A tyrosine on a helical stretch, with tryptophans nearby in the sequence, marked the site approached on the target, a chitin-binding type-2 domain-containing protein from Schizophora. The binder was an antibody Fv. All structures and binding outcomes described here were computed, and none was measured.

Target sequence: MSSPNKQNTEYAGEPGCKTLEEIHKAFRHFWDPTGYWECKAQGQRAKLKRCPQSQLFSGSKGKCVHYTEWEWSEPEDPPSKP

Starting Fv: VH: QVQLQESGPGLVKPSETLSLTCTVSGFSVGKYFWHWVRQAPGKGLEWLGVILPGGVTQYNTPFTSRLTISVDTSKNQFSLKLSSVTAADTAVYYCARDYRGVADHWGQGTLVTVSS VL: EIVLTQSPDFQSVTPKEKVTITCRASQSVGTALHWYQQKPDQSPKLLIKHASTLQSGIPSRFSGSGSGTDFTLTINSLEAEDAATYYCQQTLDLTWTFGQGTKLEIK

A model of the two together, with the target as the first chain:
């Protein structure tokens, strides 16, 4: 049985990159707001990228924002999974 | 009614680990940034570190080898552990909420004395 | 590390006078500079955020100004309850630093 301390243990929001709507889009890392997933080409594995200094990835805005503008949003699954 | 309250032992022996917990009400610890700040007697404020949603941390450089900040969302708490303490770690320890880059809510502070 | 240097370290002041406290940053922090008041045995209290924005519930006699490296906290017509230590703080990055503090006492 999972405990609250294990909420970051499995799926971190990596997109499958299997659909055209995922290509050239950024997807939040579920647990680490300093990073995000990027699909470069359909069928290729997503790459984990980092936001610039002082920025965090905003799931609601789909891009890195200054950490003072960052707000929590609920994780949402990408259109496909690996 | 937003409150932050530090708790933990007020006396810690040299070389041991200082351990404190901040209990939060009125906010979800999982949605905000949380800081630890300390103040040695008669001295100024010293930033120790921050924990972000998801458990990502950043520590003030002098403390990177000794400091651990963690969060327990089920208890709505976040915690500080400082290892290998000396008398120089005697201070009042504050927890604080970071909202948009400012510390808008602070705990009342708890004095921790490091003494044999 | 961004170092904040406050001036003066200590000032003895007369009620109803205008008081200014300065904070100089070792490198530009834009407007990511905030001011706190701390009374004995109390936690810090936010006064001014983002260099010049007065926090809700803070008397209008407090004001802040500046950007980049040079910042000022002003107290117009000092009140007895303003005797305290004042700190500036920068939050340009996720790392924080505080000035060394300015202690105001009432004559």

Numbering runs sequentially along each chain and follows no antibody scheme. Binder residues are marked heavy or light, and unmarked residues belong to the target.

In the starting model, CDR-L3 met that tyrosine, Tyr67, along with Ser54 and His66. CDR-H1 and CDR-H2 covered Leu56, Trp70 and Trp72, while CDR-H3 reached Thr68 and Glu71. Each step was made on, and compared with, the best design so far, called the parent.

## Step 1: light T91V

Light Thr91, in CDR-L3, hydrogen-bonded to Tyr67 through its backbone. Our model suggested that T91V did not affect recognition of the target, and the parent was retained. Valine kept the bond, which probably explained the tolerance. Elsewhere, heavy Tyr99 bonded to Glu71 and heavy Arg100 met Glu69, without evident benefit.

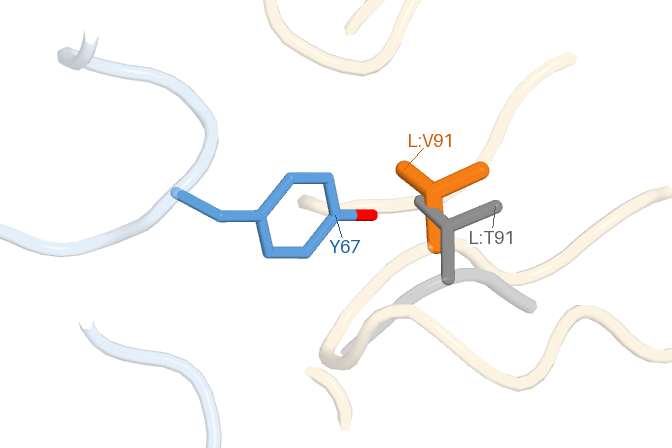
Light T91V, with the old side chain in gray, the new one in orange and target Tyr67 in blue. Here and below, any dashes link polar atoms that lie close in one sampled model; the discussion ignores those that don't recur across predictions.

## Step 2: heavy G54A

Heavy Gly54, in CDR-H2, only grazed Trp31. Predicted binding after G54A was reduced, and the replacement was dropped. Although the added methyl group rested against Trp31, the loop may have needed the close approach or backbone freedom that glycine allows.

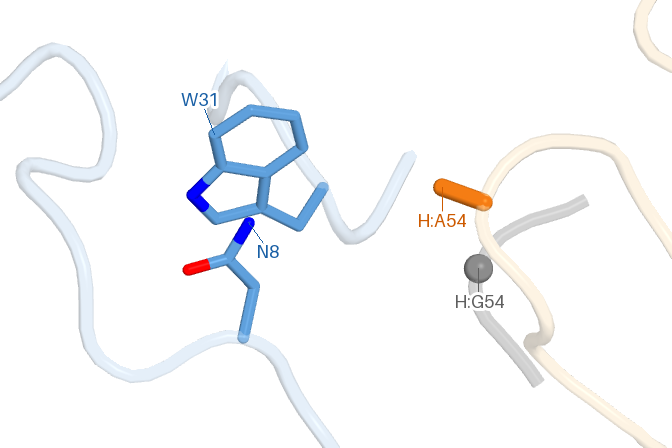
Heavy G54A with target Asn8 and Trp31.

## Step 3: heavy K31I

Heavy Lys31, in CDR-H1, lay against Trp72. Computed affinity following K31I turned out about the same, so lysine stayed. Isoleucine also covered Trp72, suggesting that its hydrocarbon could stand in for the aliphatic stem of lysine.

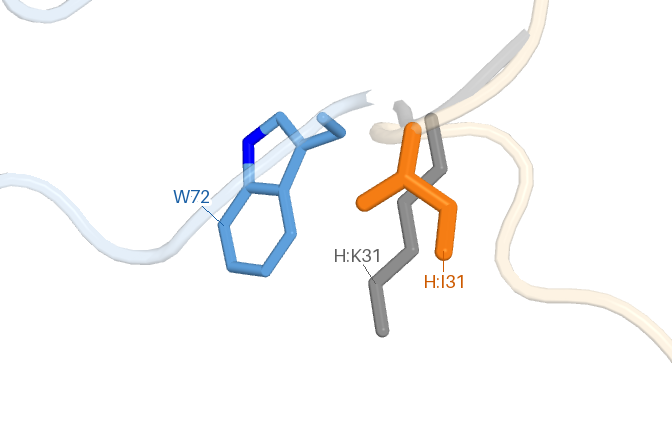
Heavy K31I beside target Trp72.

## Step 4: heavy R100L

Heavy Arg100, in CDR-H3, leaned on Thr68, bonded to its backbone and formed a salt bridge with Glu71. The modelled outcome of R100L was a loss of engagement, and the parent stood. The variant could not be placed reliably, leaving its contacts unknown, although a leucine side chain can supply neither charge nor hydrogen bonds.

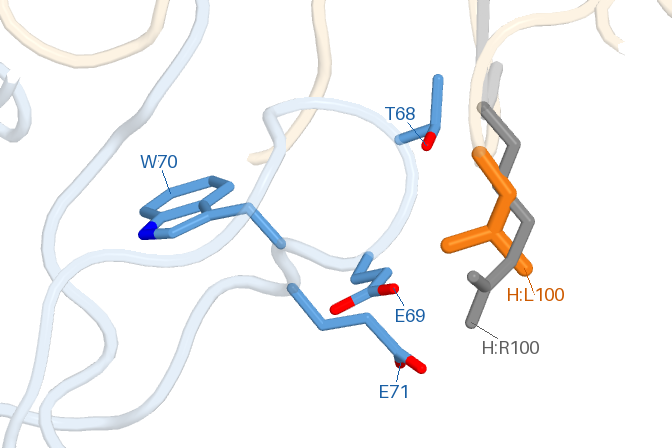
Heavy R100L with target Thr68, Glu69, Trp70 and Glu71.

## Step 5: heavy R100N

The same arginine, with its contacts to Thr68 and Glu71, was next exchanged for asparagine. Placed in the parent, R100N seemed unfavorable to predicted binding and was set aside. The bond to the Thr68 backbone survived, but the packing and salt bridge did not, and CDR-H2 contacts shifted. Hydrogen bonding alone apparently could not replace the reach and charge of arginine.

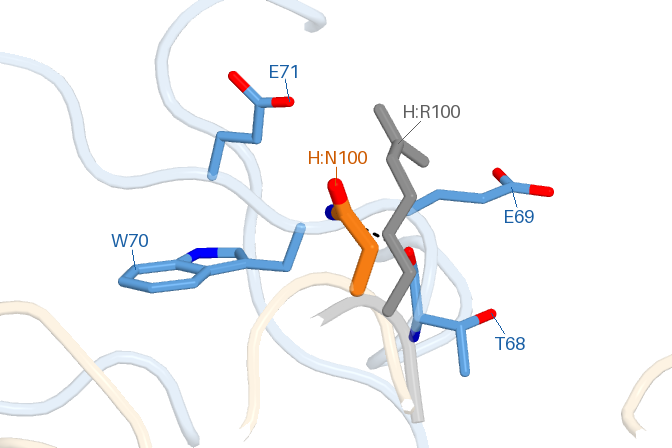
Heavy R100N with target Thr68, Glu69, Trp70 and Glu71.

## Step 6: light A32L

The replacement A32L enlarged light Ala32, a CDR-L1 residue without a persistent target contact. The predicted outcome for binding was an improvement, and the variant became the parent. Leucine reached Thr68, probably filling space that alanine left open. Light Leu92 also settled against His66 and the light Leu94 backbone bonded to Ser54, while hydrogen bonds from heavy Arg100 to Thr68 and light Asp93 to Tyr67 were lost.

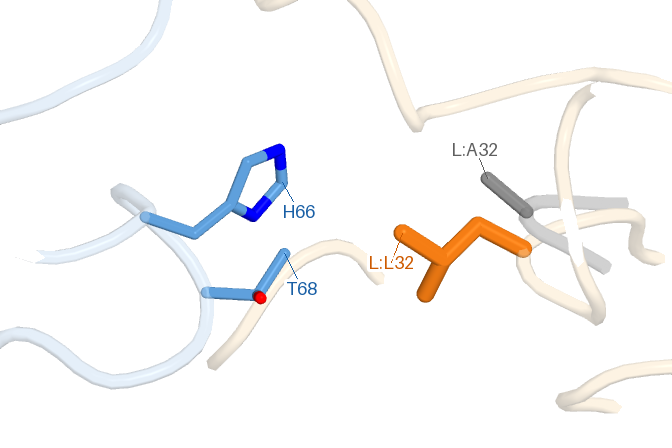
Light A32L with target His66 and Thr68.

## Step 7: light T95P

Light Thr95, in CDR-L3, had no regular partner on the target. Our model suggested that T95P hindered recognition, and it was discarded. Proline likewise made no lasting contact, but the light Leu94 backbone gained a bond to Gln53 and heavy Arg100 lost its packing against Glu71. The rigid ring may have altered the shape of the loop.

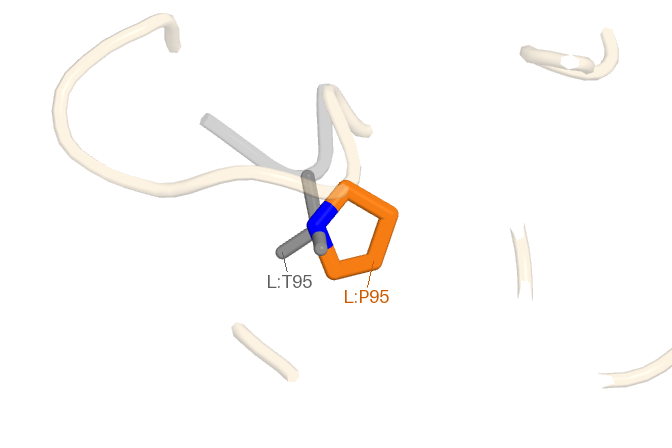
Light T95P, with no target residue near enough to be drawn.

## Step 8: heavy G55S + light T91V + light T95S

Among heavy Gly55 in CDR-H2 and light Thr91 and Thr95 in CDR-L3, only light Thr91 held the target, through its backbone bond to Tyr67. Predicted binding improved after the combined replacements, and all were carried forward. Valine preserved that bond, and neither serine made a stable contact. Heavy Arg100 regained its bond to Thr68 and met Glu69, light Leu94 closed onto Ser54, and heavy Pro53 left Trp72. The benefit was plausibly indirect and could not be assigned to any one replacement.

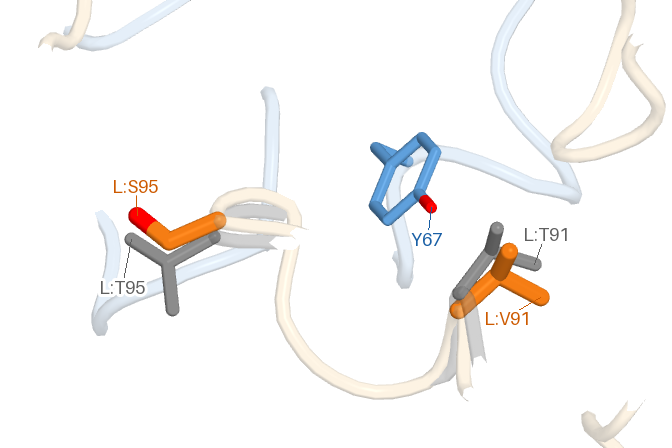
Light T91V + light T95S with target Tyr67.

## Step 9: heavy F33L

Heavy Phe33, in CDR-H1, sat among Leu56, Tyr67 and Trp70. Computed affinity following F33L turned out higher, making this the new parent. Leucine kept Leu56 and Trp70 but released Tyr67. Heavy Lys31 gained a salt bridge to Glu74, heavy Pro53 met Pro33, and heavy Gly54 bonded to Trp31, backbone to backbone. The smaller side chain may have let these loops settle closer, outweighing the loss of the heavy Val56 contact with Asp32 and the heavy Arg100 bond to Thr68.

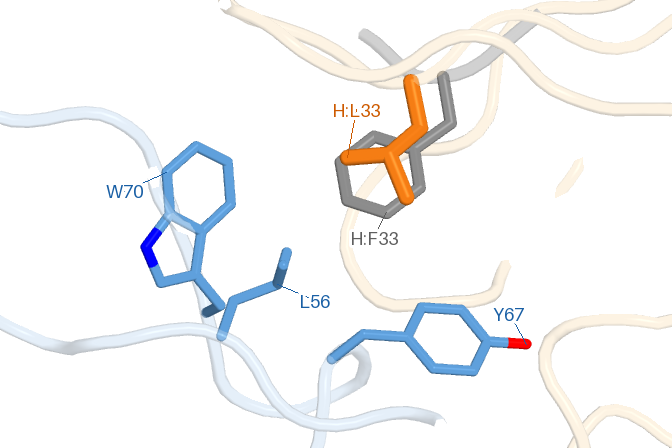
Heavy F33L with target Leu56, Tyr67 and Trp70.

## Step 10: heavy K31R + S55R + D98N

Heavy Lys31 now engaged Trp72 and Glu74, heavy Ser55 brushed Pro4 and Asn5, and heavy Asp98 in CDR-H3 skimmed Tyr67. Replacing them together produced no clear change in modelled engagement, and the parent remained. Heavy Arg31 reproduced the lysine contacts, as expected of another long cation, while heavy Arg55 found no stable partner. Heavy Asn98 pressed against Tyr67 and heavy Arg100 paired with Glu71, but these additions brought no apparent advantage.

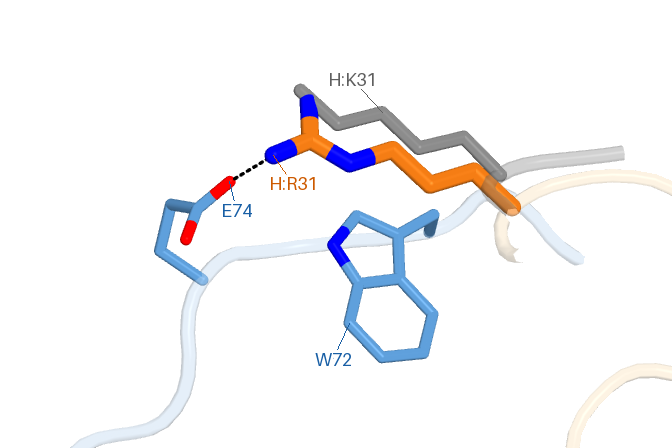
Heavy K31R with target Trp72 and Glu74.

## Step 11: light D93V

Light Asp93, in CDR-L3, by now made only glancing contact with Ser54 and Tyr67. D93V seemed inconsequential for predicted binding and was not kept. Valine was just as loosely engaged, suggesting that the charge contributed little here.

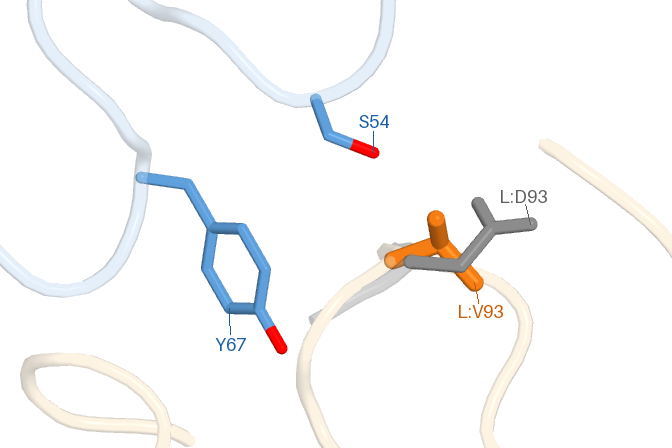
Light D93V with target Ser54 and Tyr67.

## Step 12: heavy L52T

The replacement L52T shortened heavy Leu52, which rested on Leu56 from CDR-H2. Predicted binding was essentially unchanged, and leucine was retained. Threonine gave up Leu56 and only brushed Thr34, while heavy Asp98 came against Tyr67. The lost contact was perhaps minor, or offset by the new one.

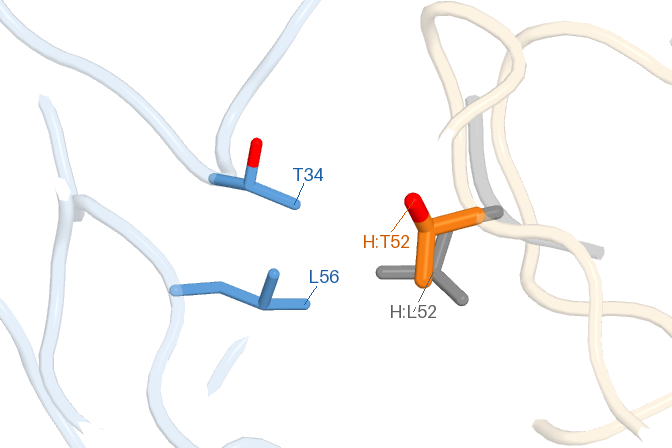
Heavy L52T with target Thr34 and Leu56.

## Step 13: heavy I51V + heavy S55H + light D93F

Heavy Ile51, in CDR-H2, had no lasting target contact; heavy Ser55 lightly touched Pro4 and Asn5, as light Asp93 did Ser54 and Tyr67. Our model suggested that the combination left recognition about the same, so it was not adopted. Neither new heavy residue engaged the target consistently. Light Phe93 bonded to Tyr67 through its backbone, and its ring apparently added little.

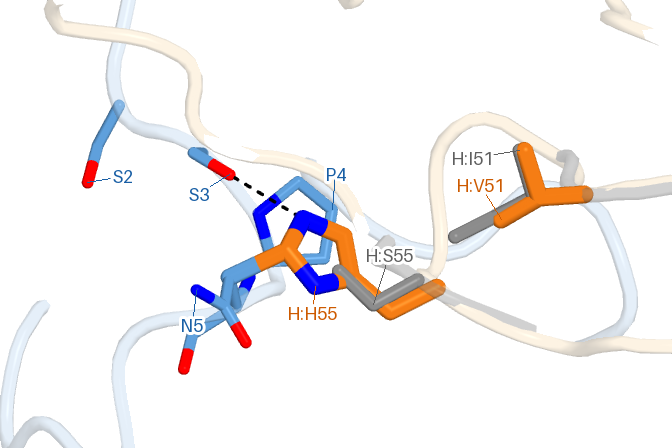
Heavy I51V + heavy S55H with target Ser2, Ser3, Pro4 and Asn5.

## Step 14: heavy Y99D

Heavy Tyr99, in CDR-H3, hydrogen-bonded to Glu71. Predicted binding after Y99D was reduced, and tyrosine stayed. Aspartate held no steady contact, and neighboring heavy Arg100 lost both its packing and its hydrogen bond with Glu69. A short, negative side chain was probably unable to bridge the gap and repelled by these glutamates.

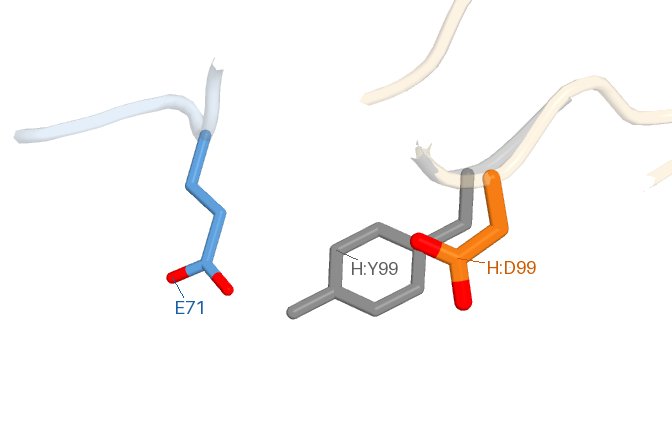
Heavy Y99D beside target Glu71.

## Step 15: light V91L

Light Val91 bonded to Tyr67 through its backbone. Computed affinity following V91L turned out similar, and valine was kept. The bond persisted, although heavy Leu33 lost touch with Leu56. Threonine, valine and leucine had all supported this bond, pointing to a role carried mainly by the backbone.

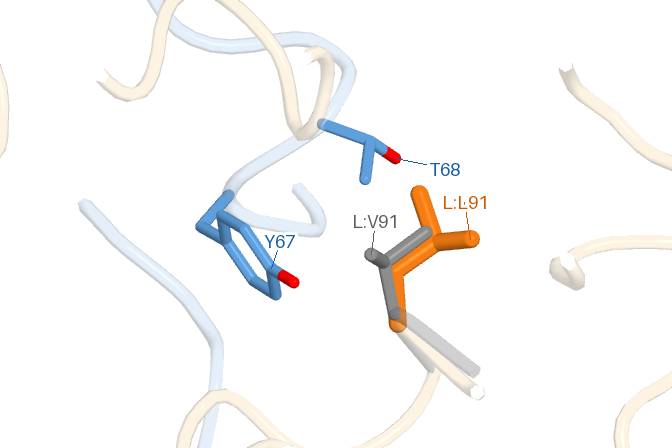
Light V91L with target Tyr67 and Thr68.

## Step 16: heavy L33W + L52I + D98I

Heavy Leu33 contacted Leu56 and Trp70, heavy Leu52 shared Leu56, and heavy Asp98 grazed Tyr67. The modelled outcome of replacing them together was a large loss of engagement, and the variant was rejected. No dependable arrangement of the complex emerged. Crowding by tryptophan would fit the earlier preference for leucine over phenylalanine, but its effect was not separated from the others.

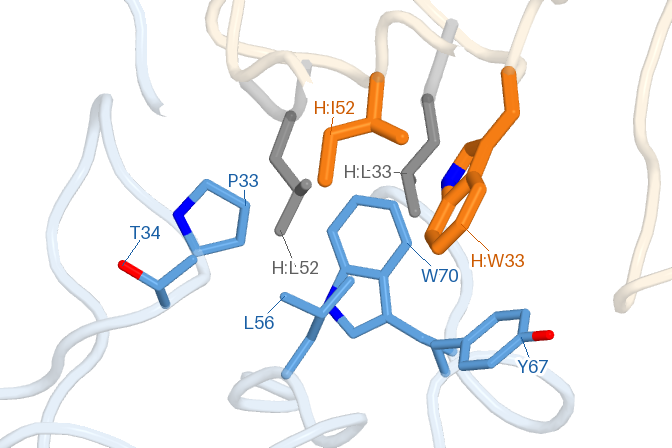
Heavy L33W + heavy L52I with target Pro33, Thr34, Leu56, Tyr67 and Trp70.

## Step 17: heavy K31F + L33E + G54N

Heavy Lys31 held Trp72 and Glu74, heavy Leu33 covered Leu56 and Trp70, and heavy Gly54 bonded to the Trp31 backbone. The combination seemed strongly unfavorable to predicted binding and was dropped. Heavy Phe31 met Met1 and Trp72 without the salt bridge, heavy Glu33 scarcely reached Leu56 and Trp70, and heavy Asn54 lay against Trp31 and Asp32 without the backbone bond. Heavy Val56 left Thr34, and heavy Arg100 shifted its polar contacts from Glu69 to Thr68 and Glu71. A charge facing the hydrophobic patch and the loss of glycine were plausible causes, though neither was isolated here.

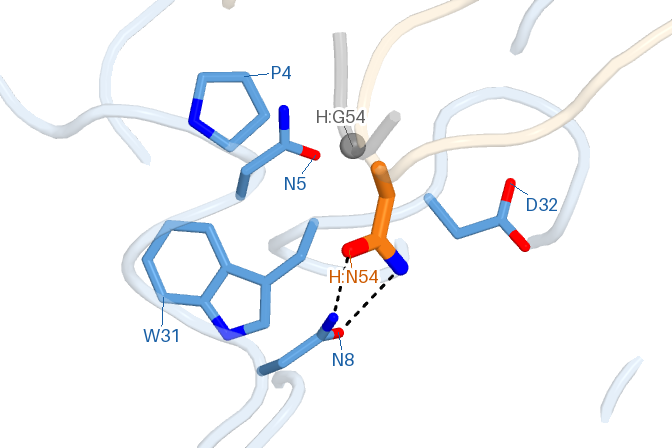
Heavy G54N with target Pro4, Asn5, Asn8, Trp31 and Asp32.

## Step 18: light D93W

The replacement D93W put a large ring at light Asp93, which had only skimmed Ser54 and Tyr67. Predicted binding showed no appreciable change, and the parent stood. Tryptophan lay across Gln53 and Ser54, but covering these polar residues probably offered little hydrophobic gain.

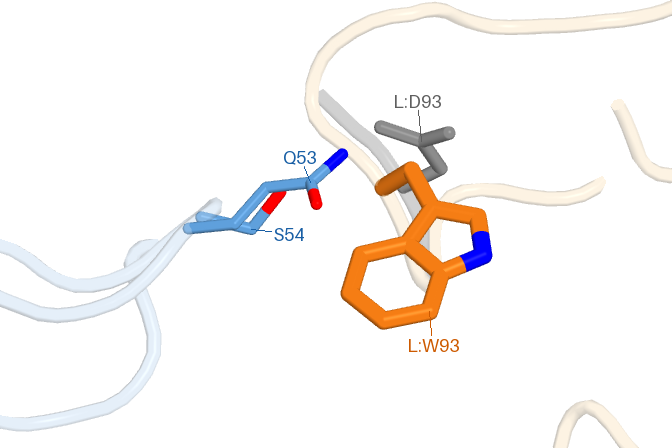
Light D93W with target Gln53 and Ser54.

## The resulting design and the preferences of the site

The best design was that of step 9, carrying heavy F33L + G55S and light A32L + T91V + T95S. It was predicted to bind far better than the start, and its interface was modelled with confidence.

Final Fv: VH: QVQLQESGPGLVKPSETLSLTCTVSGFSVGKYLWHWVRQAPGKGLEWLGVILPGSVTQYNTPFTSRLTISVDTSKNQFSLKLSSVTAADTAVYYCARDYRGVADHWGQGTLVTVSS VL: EIVLTQSPDFQSVTPKEKVTITCRASQSVGTLLHWYQQKPDQSPKLLIKHASTLQSGIPSRFSGSGSGTDFTLTINSLEAEDAATYYCQQVLDLSWTFGQGTKLEIK

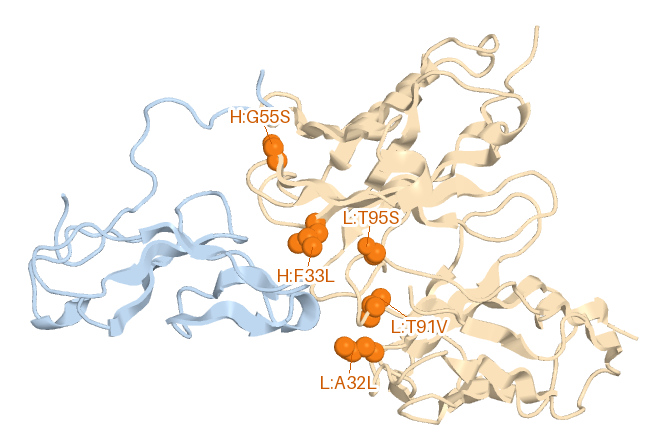
The whole final complex, with the target in pale blue, the binder in pale orange and side chains differing from the start as orange spheres.

The predictions favored medium-sized aliphatic side chains on both chains: leucine at heavy 33 against Leu56 and Trp70, and leucine at light 32 to reach Thr68. In the favored model, the backbones of light 91, 92 and 94 bonded to Tyr67, His66 and Ser54, respectively, and light Trp96 also bonded to Tyr67. The stretch from Thr68 to Glu71 was best served by heavy Tyr99 and heavy Arg100, long hydrogen-bond donors suited to an acidic surface. Glycine was preferred at heavy 54, beside Trp31. Lysine or arginine at heavy 31 could engage both Trp72 and Glu74, while heavy 52, light 91 and light 93 tolerated the single replacements tried without gaining from them.

The predictions disfavored shorter, neutral residues at heavy 100, an acid at heavy 99, a side chain at heavy 54 and proline at light 95. Less certainly, since they were seen only in combinations, they also argued against great bulk or negative charge at heavy 33.